Researcher: The target is a discoidin domain-containing protein from the Terrabacteria group.

Target sequence: MNILDRANYSDVTISPQQDPEPQPRPNLALGKPATASTSAGSTPGLAVDGNVSTRWGSERTDDQWFQVDLGAPTSVRGVTMLWEAAYARSYALQVSDDGTSWRDVRSTTAGAGGVETVDFAPTTTRYVRMPGIQRATQYGYSLWEFQVH

Starting minibinder: QELSESERLKRFLIRAVEKYGGAIAGKRAEILEEAEREGLDRELVKEVLDAFFDPESIEESVDIILDFLENGEPDKALEYLDRIFEVYEARLRQ

Co-folded model of the target and the binder:
């Protein structure tokens, strides 16, 4: 339950059924090698180190990307991003077997920042990449965490 | 009043950003007193300020909110606050 849900308790008739409990999925990207197009005073590994107080940040242009090498062909079905204040309005999620030939598995033009979980049909891949298309702010892209499920 | 307390908190924080702008980081005590005078729950306000006043992000968050307001998009500023709070909660669960 988040801060805002606690503030709403007295004003809402609540069903006895539990609303969403976190169902943690393994993070396949944890501790894996990460690279990015640019880094502004941080390294890409900070978004996959499991430390939610560290972040990756890019230079301030729309054409930036973040990627992780899962180390071996791995079945993946989703990505969770913990966005810092500087988020993407438009971006894609891509997969690759060789780190050079990429296929889109999802894209959006309605990125909202925050905690974004994006699911897609299970696929076997070694590399997962998020290329930004359009920044939502005047800042670069920045992630506290990039998780692969 | 028809607004939930959570909606009042978000709108209150938006007004604080409008009032203090870039100086907001130094106004925590004043904001807390102002919120109490409006009848907001002190402990919830403290958590909202903790979520918003992340020193790694505060300057960017203020600029983003002000940009939404300047462009006549206050609903987007409110939605953005929801995302800040969502990330704060997710980070606490680590």
């Amino acid at each position: 339950m988040n801060i805002l849900d606690r503030a709403n308790y007295s004003d809402v008739t609540i069903s006895p059924q539990q609303d969403p409990e976190p169902q943690p999925r393994p993070n396949l990207a944890l501790g894996k090698p990460a690279t990015a197009s640019t880094s502004a005073g941080s390294t890409p590994g900070l978004a996959v180190d499991g430390n939610v107080s560290t972040r990756w940040g890019s230079e301030r242009t729309d054409d930036q990307w973040f990627q992780v090498d899962l180390g071996a062909p791995t079945s993946v079905r989703g990505v969770t991003m913990l966005w810092e204040a500087a988020y993407a309005r438009s971006y894609a999620l891509q997969v690759s077997d060789d780190g050079t030939s990429w296929r889109d598995v999802r894209s959006t033009t309605a990125g909202a920042g925050g905690v974004e979980t994006v699911d897609f049909a299970p696929t076997t891949t070694r590399y997962v990449r998020m290329p930004g298309i359009q920044r939502a702010t005047q800042y670069g892209y920045s992630l506290w965490e990039f998780q692969v499920h | 009043q028809e607004l939930s307390e959570s909606e009042r908190l978000k709108r209150f924080l938006i007004r604080a950003v409008e009032k203090y702008g870039g100086a907001i980081a130094g106004k925590r005590a004043e904001i807390l007193e102002e919120a109490e005078r409006e009848g907001l729950d002190r402990e919830l306000v403290k958590e909202v300020l903790d979520a918003f006043f992340d020193p790694e992000s505060i300057e960017e968050s203020v600029d983003i909110i002000l940009d939404f307001l300047e462009n006549g998009e206050p609903d987007k500023a409110l939605e953005y606050l929801d995302r800040i709070f969502e990330v704060y909660e997710a980070r606490l669960r680590q």

Modeller: All structures and binding effects here are computed estimates that experiments would have to confirm.

Researcher: Binder E47 touches target I3 and forms a salt bridge with R6. Binder R91 rests against target V52 and W144 and hydrogen-bonds to V52's backbone. Would E to L at position 47 with R to I at position 91 outcompete the starting design?

Modeller: No, it is predicted to lose, so the starting design stays. No reliable pose emerges. Both changes remove polar interactions, and either could be responsible.

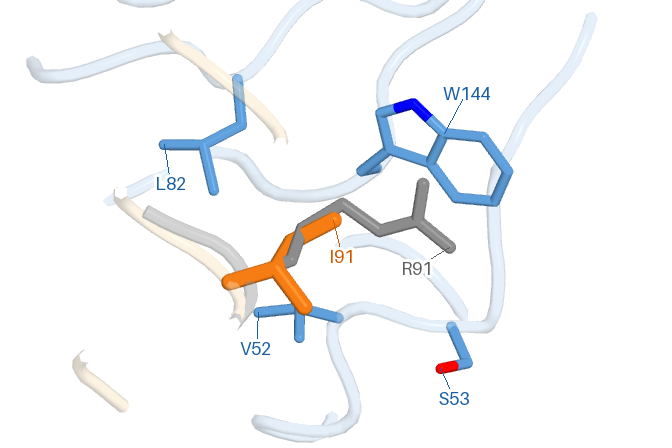
R to I at position 91 near target V52 and W144, with the old side chain gray, the new orange and the target blue. Here and below, any dashes link polar atoms that lie close in one sampled model; the text goes by what most predictions agree on, which may be fewer bonds.

Researcher: Binder E5 grazes target A7 and N8. If we make E to L at position 5 and E to R at position 47, do we lose affinity?

Modeller: No, predicted affinity rises, and both changes carry forward. Neither new residue keeps a steady contact. The binder shifts, loosening from target L4 and N8, while its V87 reaches target V115. The new seating may explain the gain.

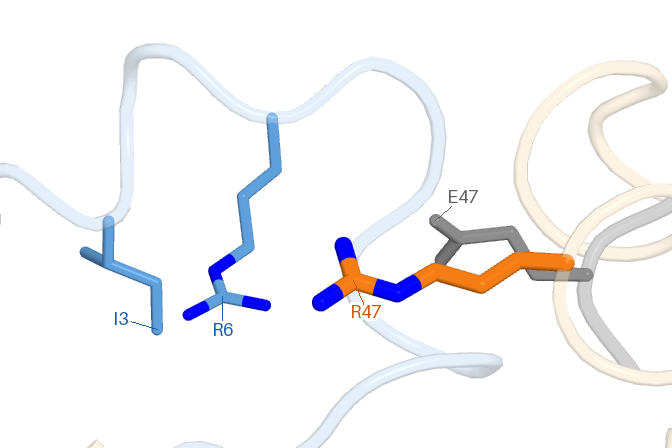
E to R at position 47, near target I3 and R6.

Researcher: Binder D54, in a loop, lies against target W144. Is D to N at position 54 likely to gain or lose affinity?

Modeller: A large loss is predicted, with no dependable pose. Asparagine is nearly the same size, which suggests the negative charge matters.

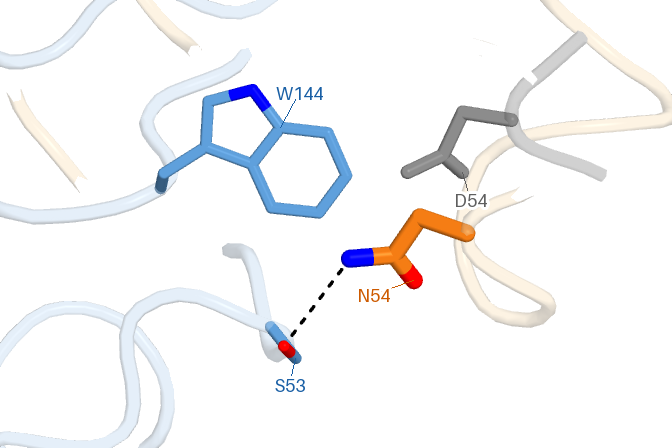
D to N at position 54, near target S53 and W144.

Researcher: Binder L44, in helix 3, touches target D11, while binder L69 has no steady contact. Does L to A at position 44 with L to R at position 69 bind worse than the best design so far?

Modeller: No, it is modelled as better, and both are kept. A44 meets target D11 and V12. Binder L9 and D41 also engage D11, and binder S4 hydrogen-bonds to target T13. The smaller alanine may allow a closer approach, though its effect is not isolated.

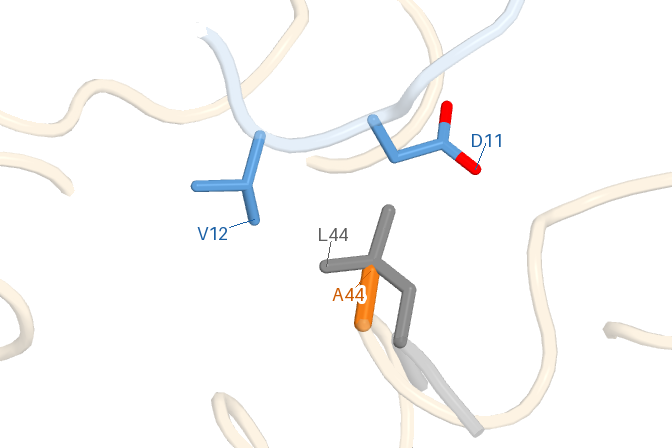
L to A at position 44, near target D11 and V12.

Researcher: Binder L5 brushes target D11 and V12, and binder S6 hydrogen-bonds to D11, including backbone to backbone. Would L to I at position 5 with S to V at position 6 outcompete the best design so far?

Modeller: No, it is expected to lose. The pose moves, I5 meets target Y9, V6 skims target L4, and the binder's first residues leave target I14 and S15. Losing serine's bonds to D11 is a plausible cause.

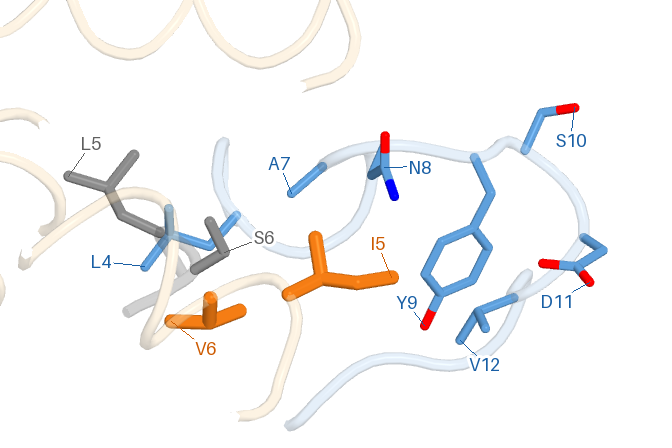
L to I at position 5 and S to V at position 6, near target L4, Y9 and D11.

Researcher: Binder I64, in helix 4, nestles against target A85, T137 and Y139. If we make I to E at position 64, do we lose affinity?

Modeller: Yes, predicted affinity falls sharply. Glutamate keeps only T137, and the binder shifts off target I14 and S15. This largely nonpolar patch probably accommodates a charge poorly.

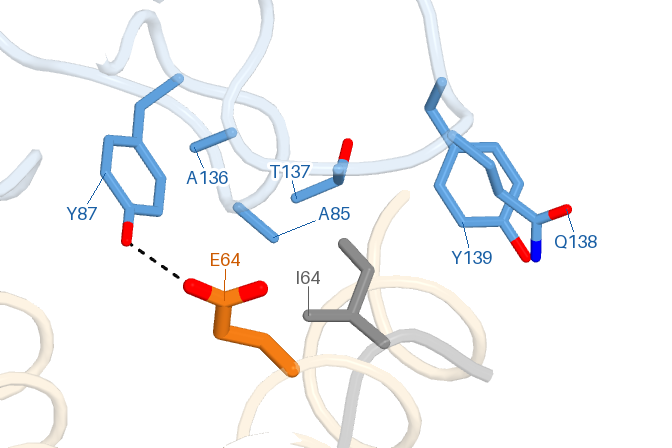
I to E at position 64, near target A85, T137 and Y139.

Researcher: Binder S61, in the same helix, only just reaches target A85. Is S to I at position 61 likely to gain or lose affinity?

Modeller: A gain is predicted, and the change is kept. Isoleucine also only grazes A85, so the contacts don't explain it.

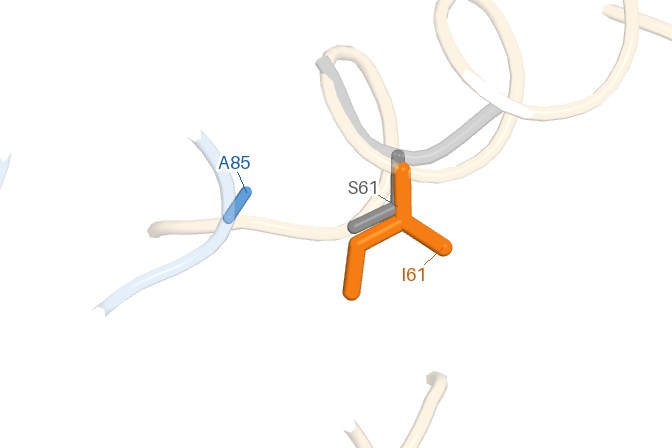
S to I at position 61, near target A85.

Researcher: Binder L40 leans on target D11, and binder F68 skims target Y87 and A136. Is L to A at position 40 with F to N at position 68 worse at binding?

Modeller: Yes, it is computed to be far worse, without a reliable pose. Removing two large hydrophobic side chains might weaken the interface or the binder's own fold.

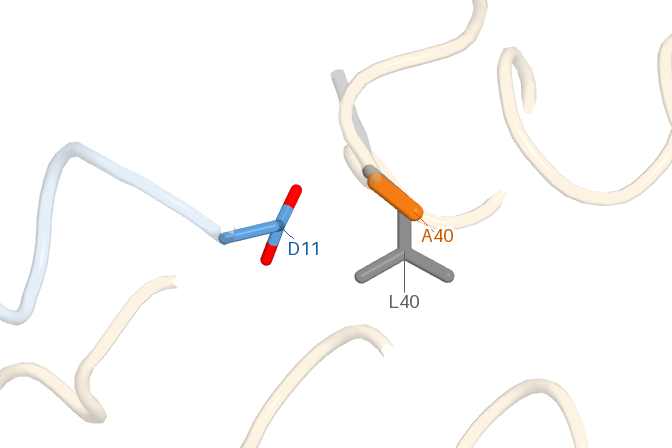
L to A at position 40 near target D11, with the variant laid onto the earlier pose.

Researcher: Binder Q1 touches target I14, and binder E59 brushes target Y139. Would Q to L at position 1 with E to D at position 59 outcompete the best design so far?

Modeller: Plausibly not; they are predicted to be evenly matched, so neither change is kept. Both new residues make the same contacts as before.

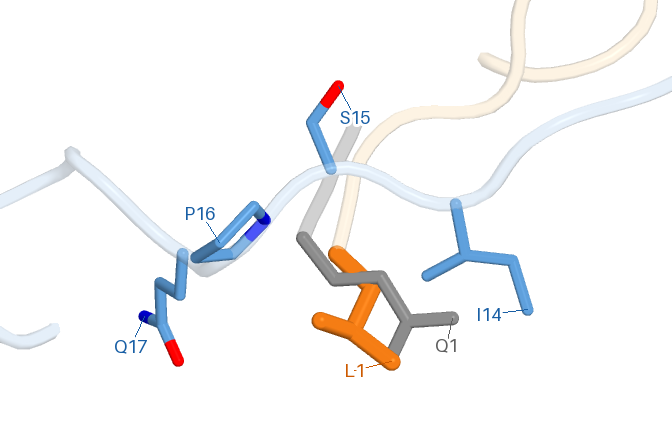
Q to L at position 1, near target I14 and S15.

Researcher: Binder L3 lies against target V12 and I14, and binder R91 still holds target V52 and W144. If we make L to F at position 3 and R to V at position 91, do we lose affinity?

Modeller: Yes, modelled affinity drops steeply. F3 keeps only I14. V91 touches V52 but loses W144 and the backbone hydrogen bond, so its shorter reach may contribute.

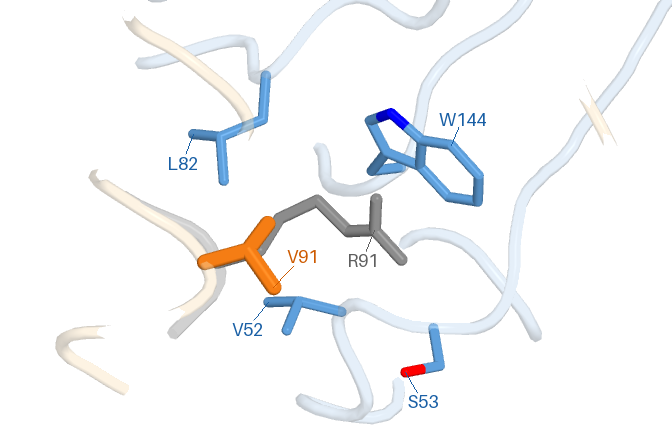
R to V at position 91, near target V52 and W144.

Researcher: Binder D67 lightly touches target Q138, as binder F68 does target Y87 and A136. Is D to Y at position 67 with F to A at position 68 likely to gain or lose affinity?

Modeller: A large loss is expected. Neither new residue contacts the target steadily. Both designs replacing F68 fare badly, hinting at a structural role, but each carries another change.

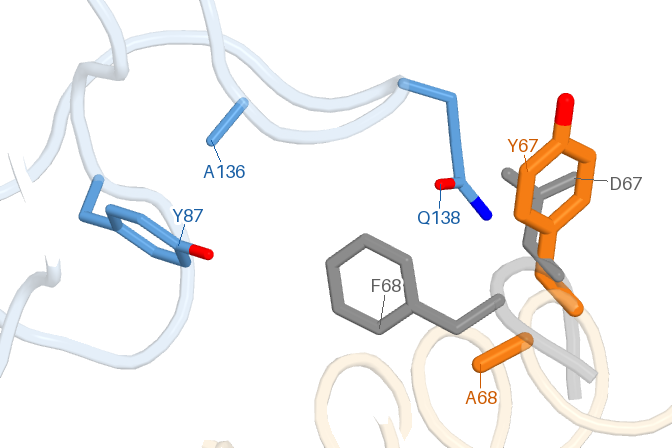
D to Y at position 67 and F to A at position 68, near target Y87, A136 and Q138.

Researcher: Binder E86, in helix 5, rests on target V115. Is E to K at position 86 worse at binding?

Modeller: Yes, it is predicted to be much worse. Lysine scarcely reaches V115, and new contacts elsewhere, including a salt bridge from binder E60 to target R55, don't compensate. The charge reversal may disturb how this helix sits.

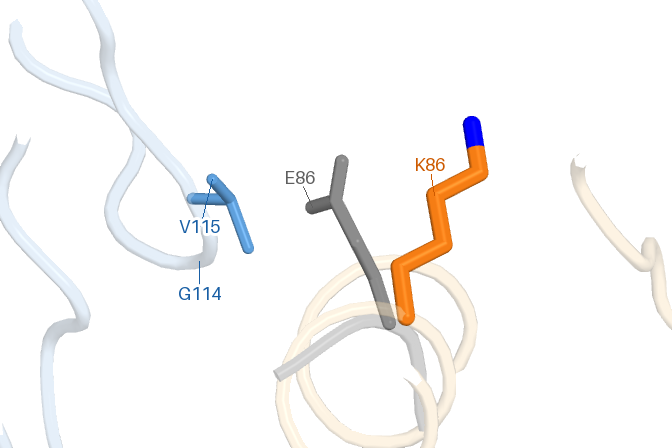
E to K at position 86, near target G114 and V115.

Researcher: Would R to E at position 91, replacing the arginine against target V52 and W144, outcompete the best design so far?

Modeller: No, it is predicted to lose heavily. Glutamate touches V52 without the hydrogen bond or the W144 contact, and the binder slips off target I14 and S15. Arginine probably supplies both reach and a hydrogen-bond donor, a combination that glutamate, valine and isoleucine all lack.

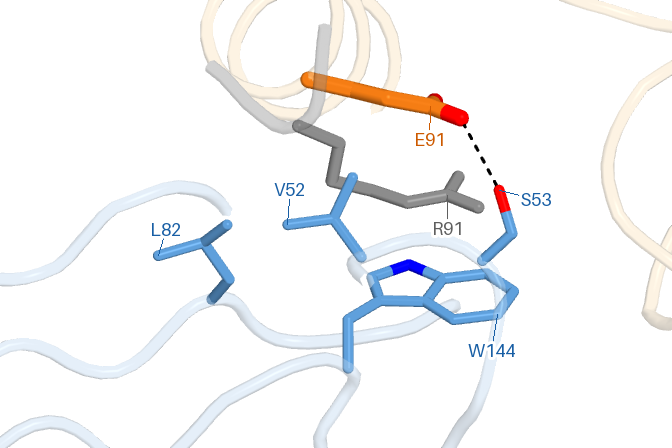
R to E at position 91, near target V52 and W144.

Researcher: Binder D41 hydrogen-bonds through its backbone to target D11. If we make D to S at position 41, do we lose affinity?

Modeller: No, predicted affinity holds, though the change is not adopted. Serine keeps the bond, presumably because it needs only the backbone.

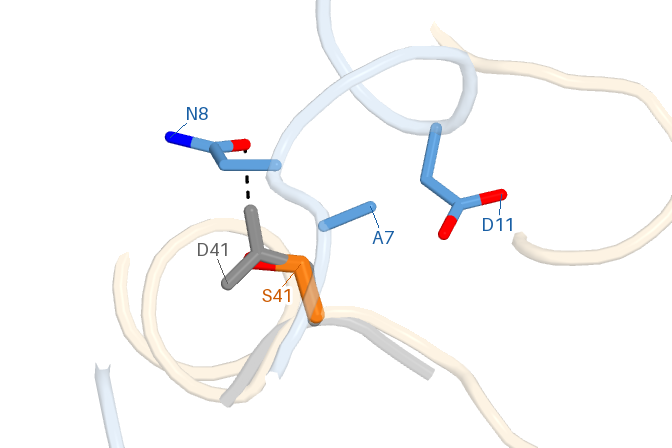
D to S at position 41, near target N8 and D11.

Researcher: Binder L3 contacts target V12 and I14, while binder L5 grazes target D11 and V12. Is L to A at position 3 with L to Y at position 5 likely to gain or lose affinity?

Modeller: Likely neither; computed affinity holds, and the leucines stay. A3 has no steady contact, Y5 brushes target N8 and D11, and backbone pairing with target T13 and S15 disappears. The shifted pose gains contacts with target L4, R55 and W144, which may compensate.

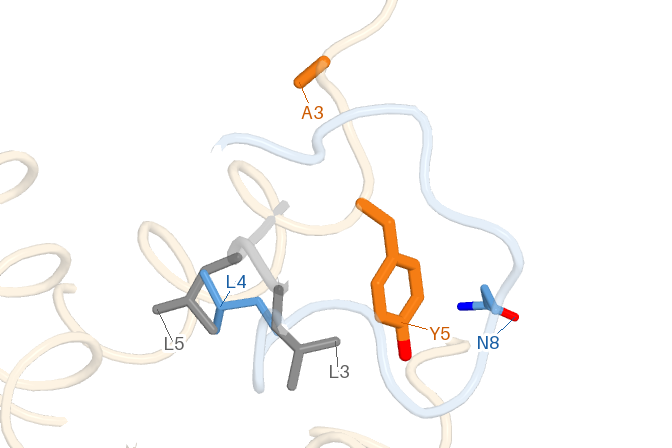
L to A at position 3 and L to Y at position 5 near target L4 and N8, with the old binder laid onto the new pose.

Researcher: Binder L40 touches target D11. Binder E60 rests on target Y139, near the like-charged target E84. Is L to N at position 40 with E to Q at position 60 worse at binding?

Modeller: No, the predictions are comparable, and neither change is kept. N40 lets go of D11, while Q60 retains Y139 without the charge repulsion. These effects may cancel, or both may be small.

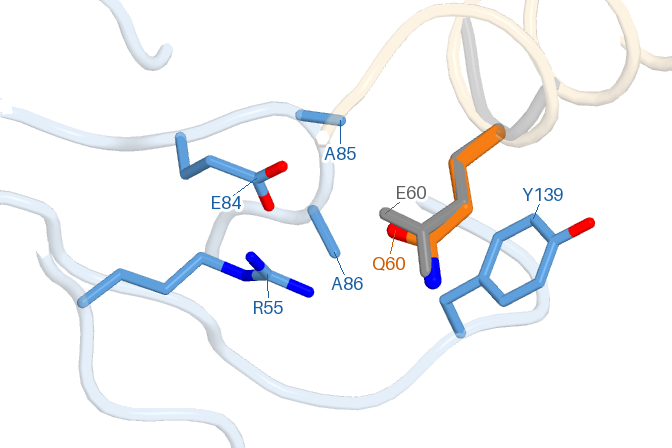
E to Q at position 60, near target R55, E84 and Y139.

Researcher: Binder R8 forms a salt bridge with target D11, and binder Q94 touches target V52 and L82. Would R to H at position 8 with Q to L at position 94 outcompete the best design so far?

Modeller: Plausibly not; they are modelled as evenly matched, so neither carries forward. H8 loses the salt bridge and L94 keeps only V52, while binder E56 gains target W144. The lost contacts seem dispensable or replaceable.

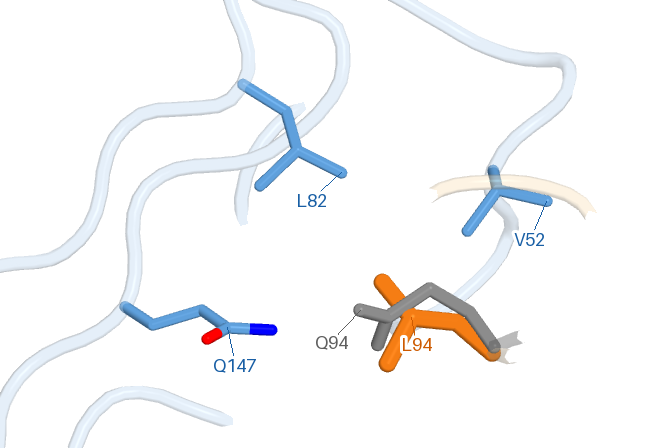
Q to L at position 94, near target V52 and L82.

Researcher: Which design is best overall?

Modeller: It combines E to L at position 5, L to A at position 44, E to R at position 47, S to I at position 61 and L to R at position 69. It is predicted to bind far better than the start, with a confidently modelled interface.

Its sequence: QELSLSERLKRFLIRAVEKYGGAIAGKRAEILEEAEREGLDREAVKRVLDAFFDPESIEEIVDIILDFRENGEPDKALEYLDRIFEVYEARLRQ

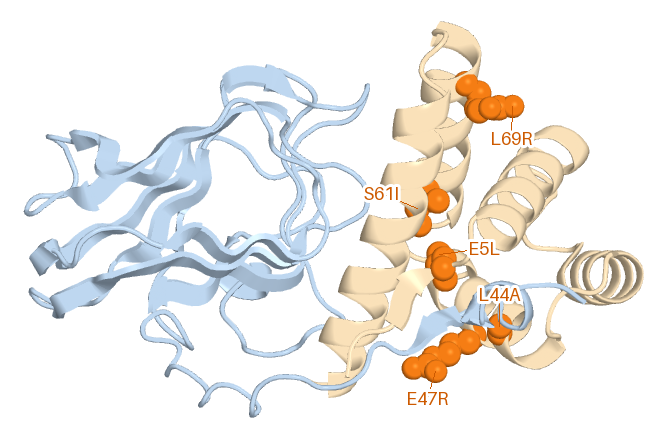
The final complex, with the target pale blue, the binder pale orange and side chains that differ from the start as orange spheres.

Researcher: What does this target want from a binder?

Modeller: The predictions favor arginine at binder position 91, reaching target V52 and W144, and aspartate at 54, also against W144. They favor a hydrophobic side chain at 64 for target A85, T137 and Y139, glutamate over lysine at 86 beside target V115, and isoleucine over serine at 61. Single changes support each of these.

Paired changes more tentatively favor a small residue at binder position 44 and a hydrogen-bonding serine at 6, both by target D11, plus phenylalanine at 68. Binder positions 1, 8, 41, 59 and 94 look more tolerant. The predictions argue against neutralizing 54, putting a charge at 64, or reversing the charge at 86 or 91.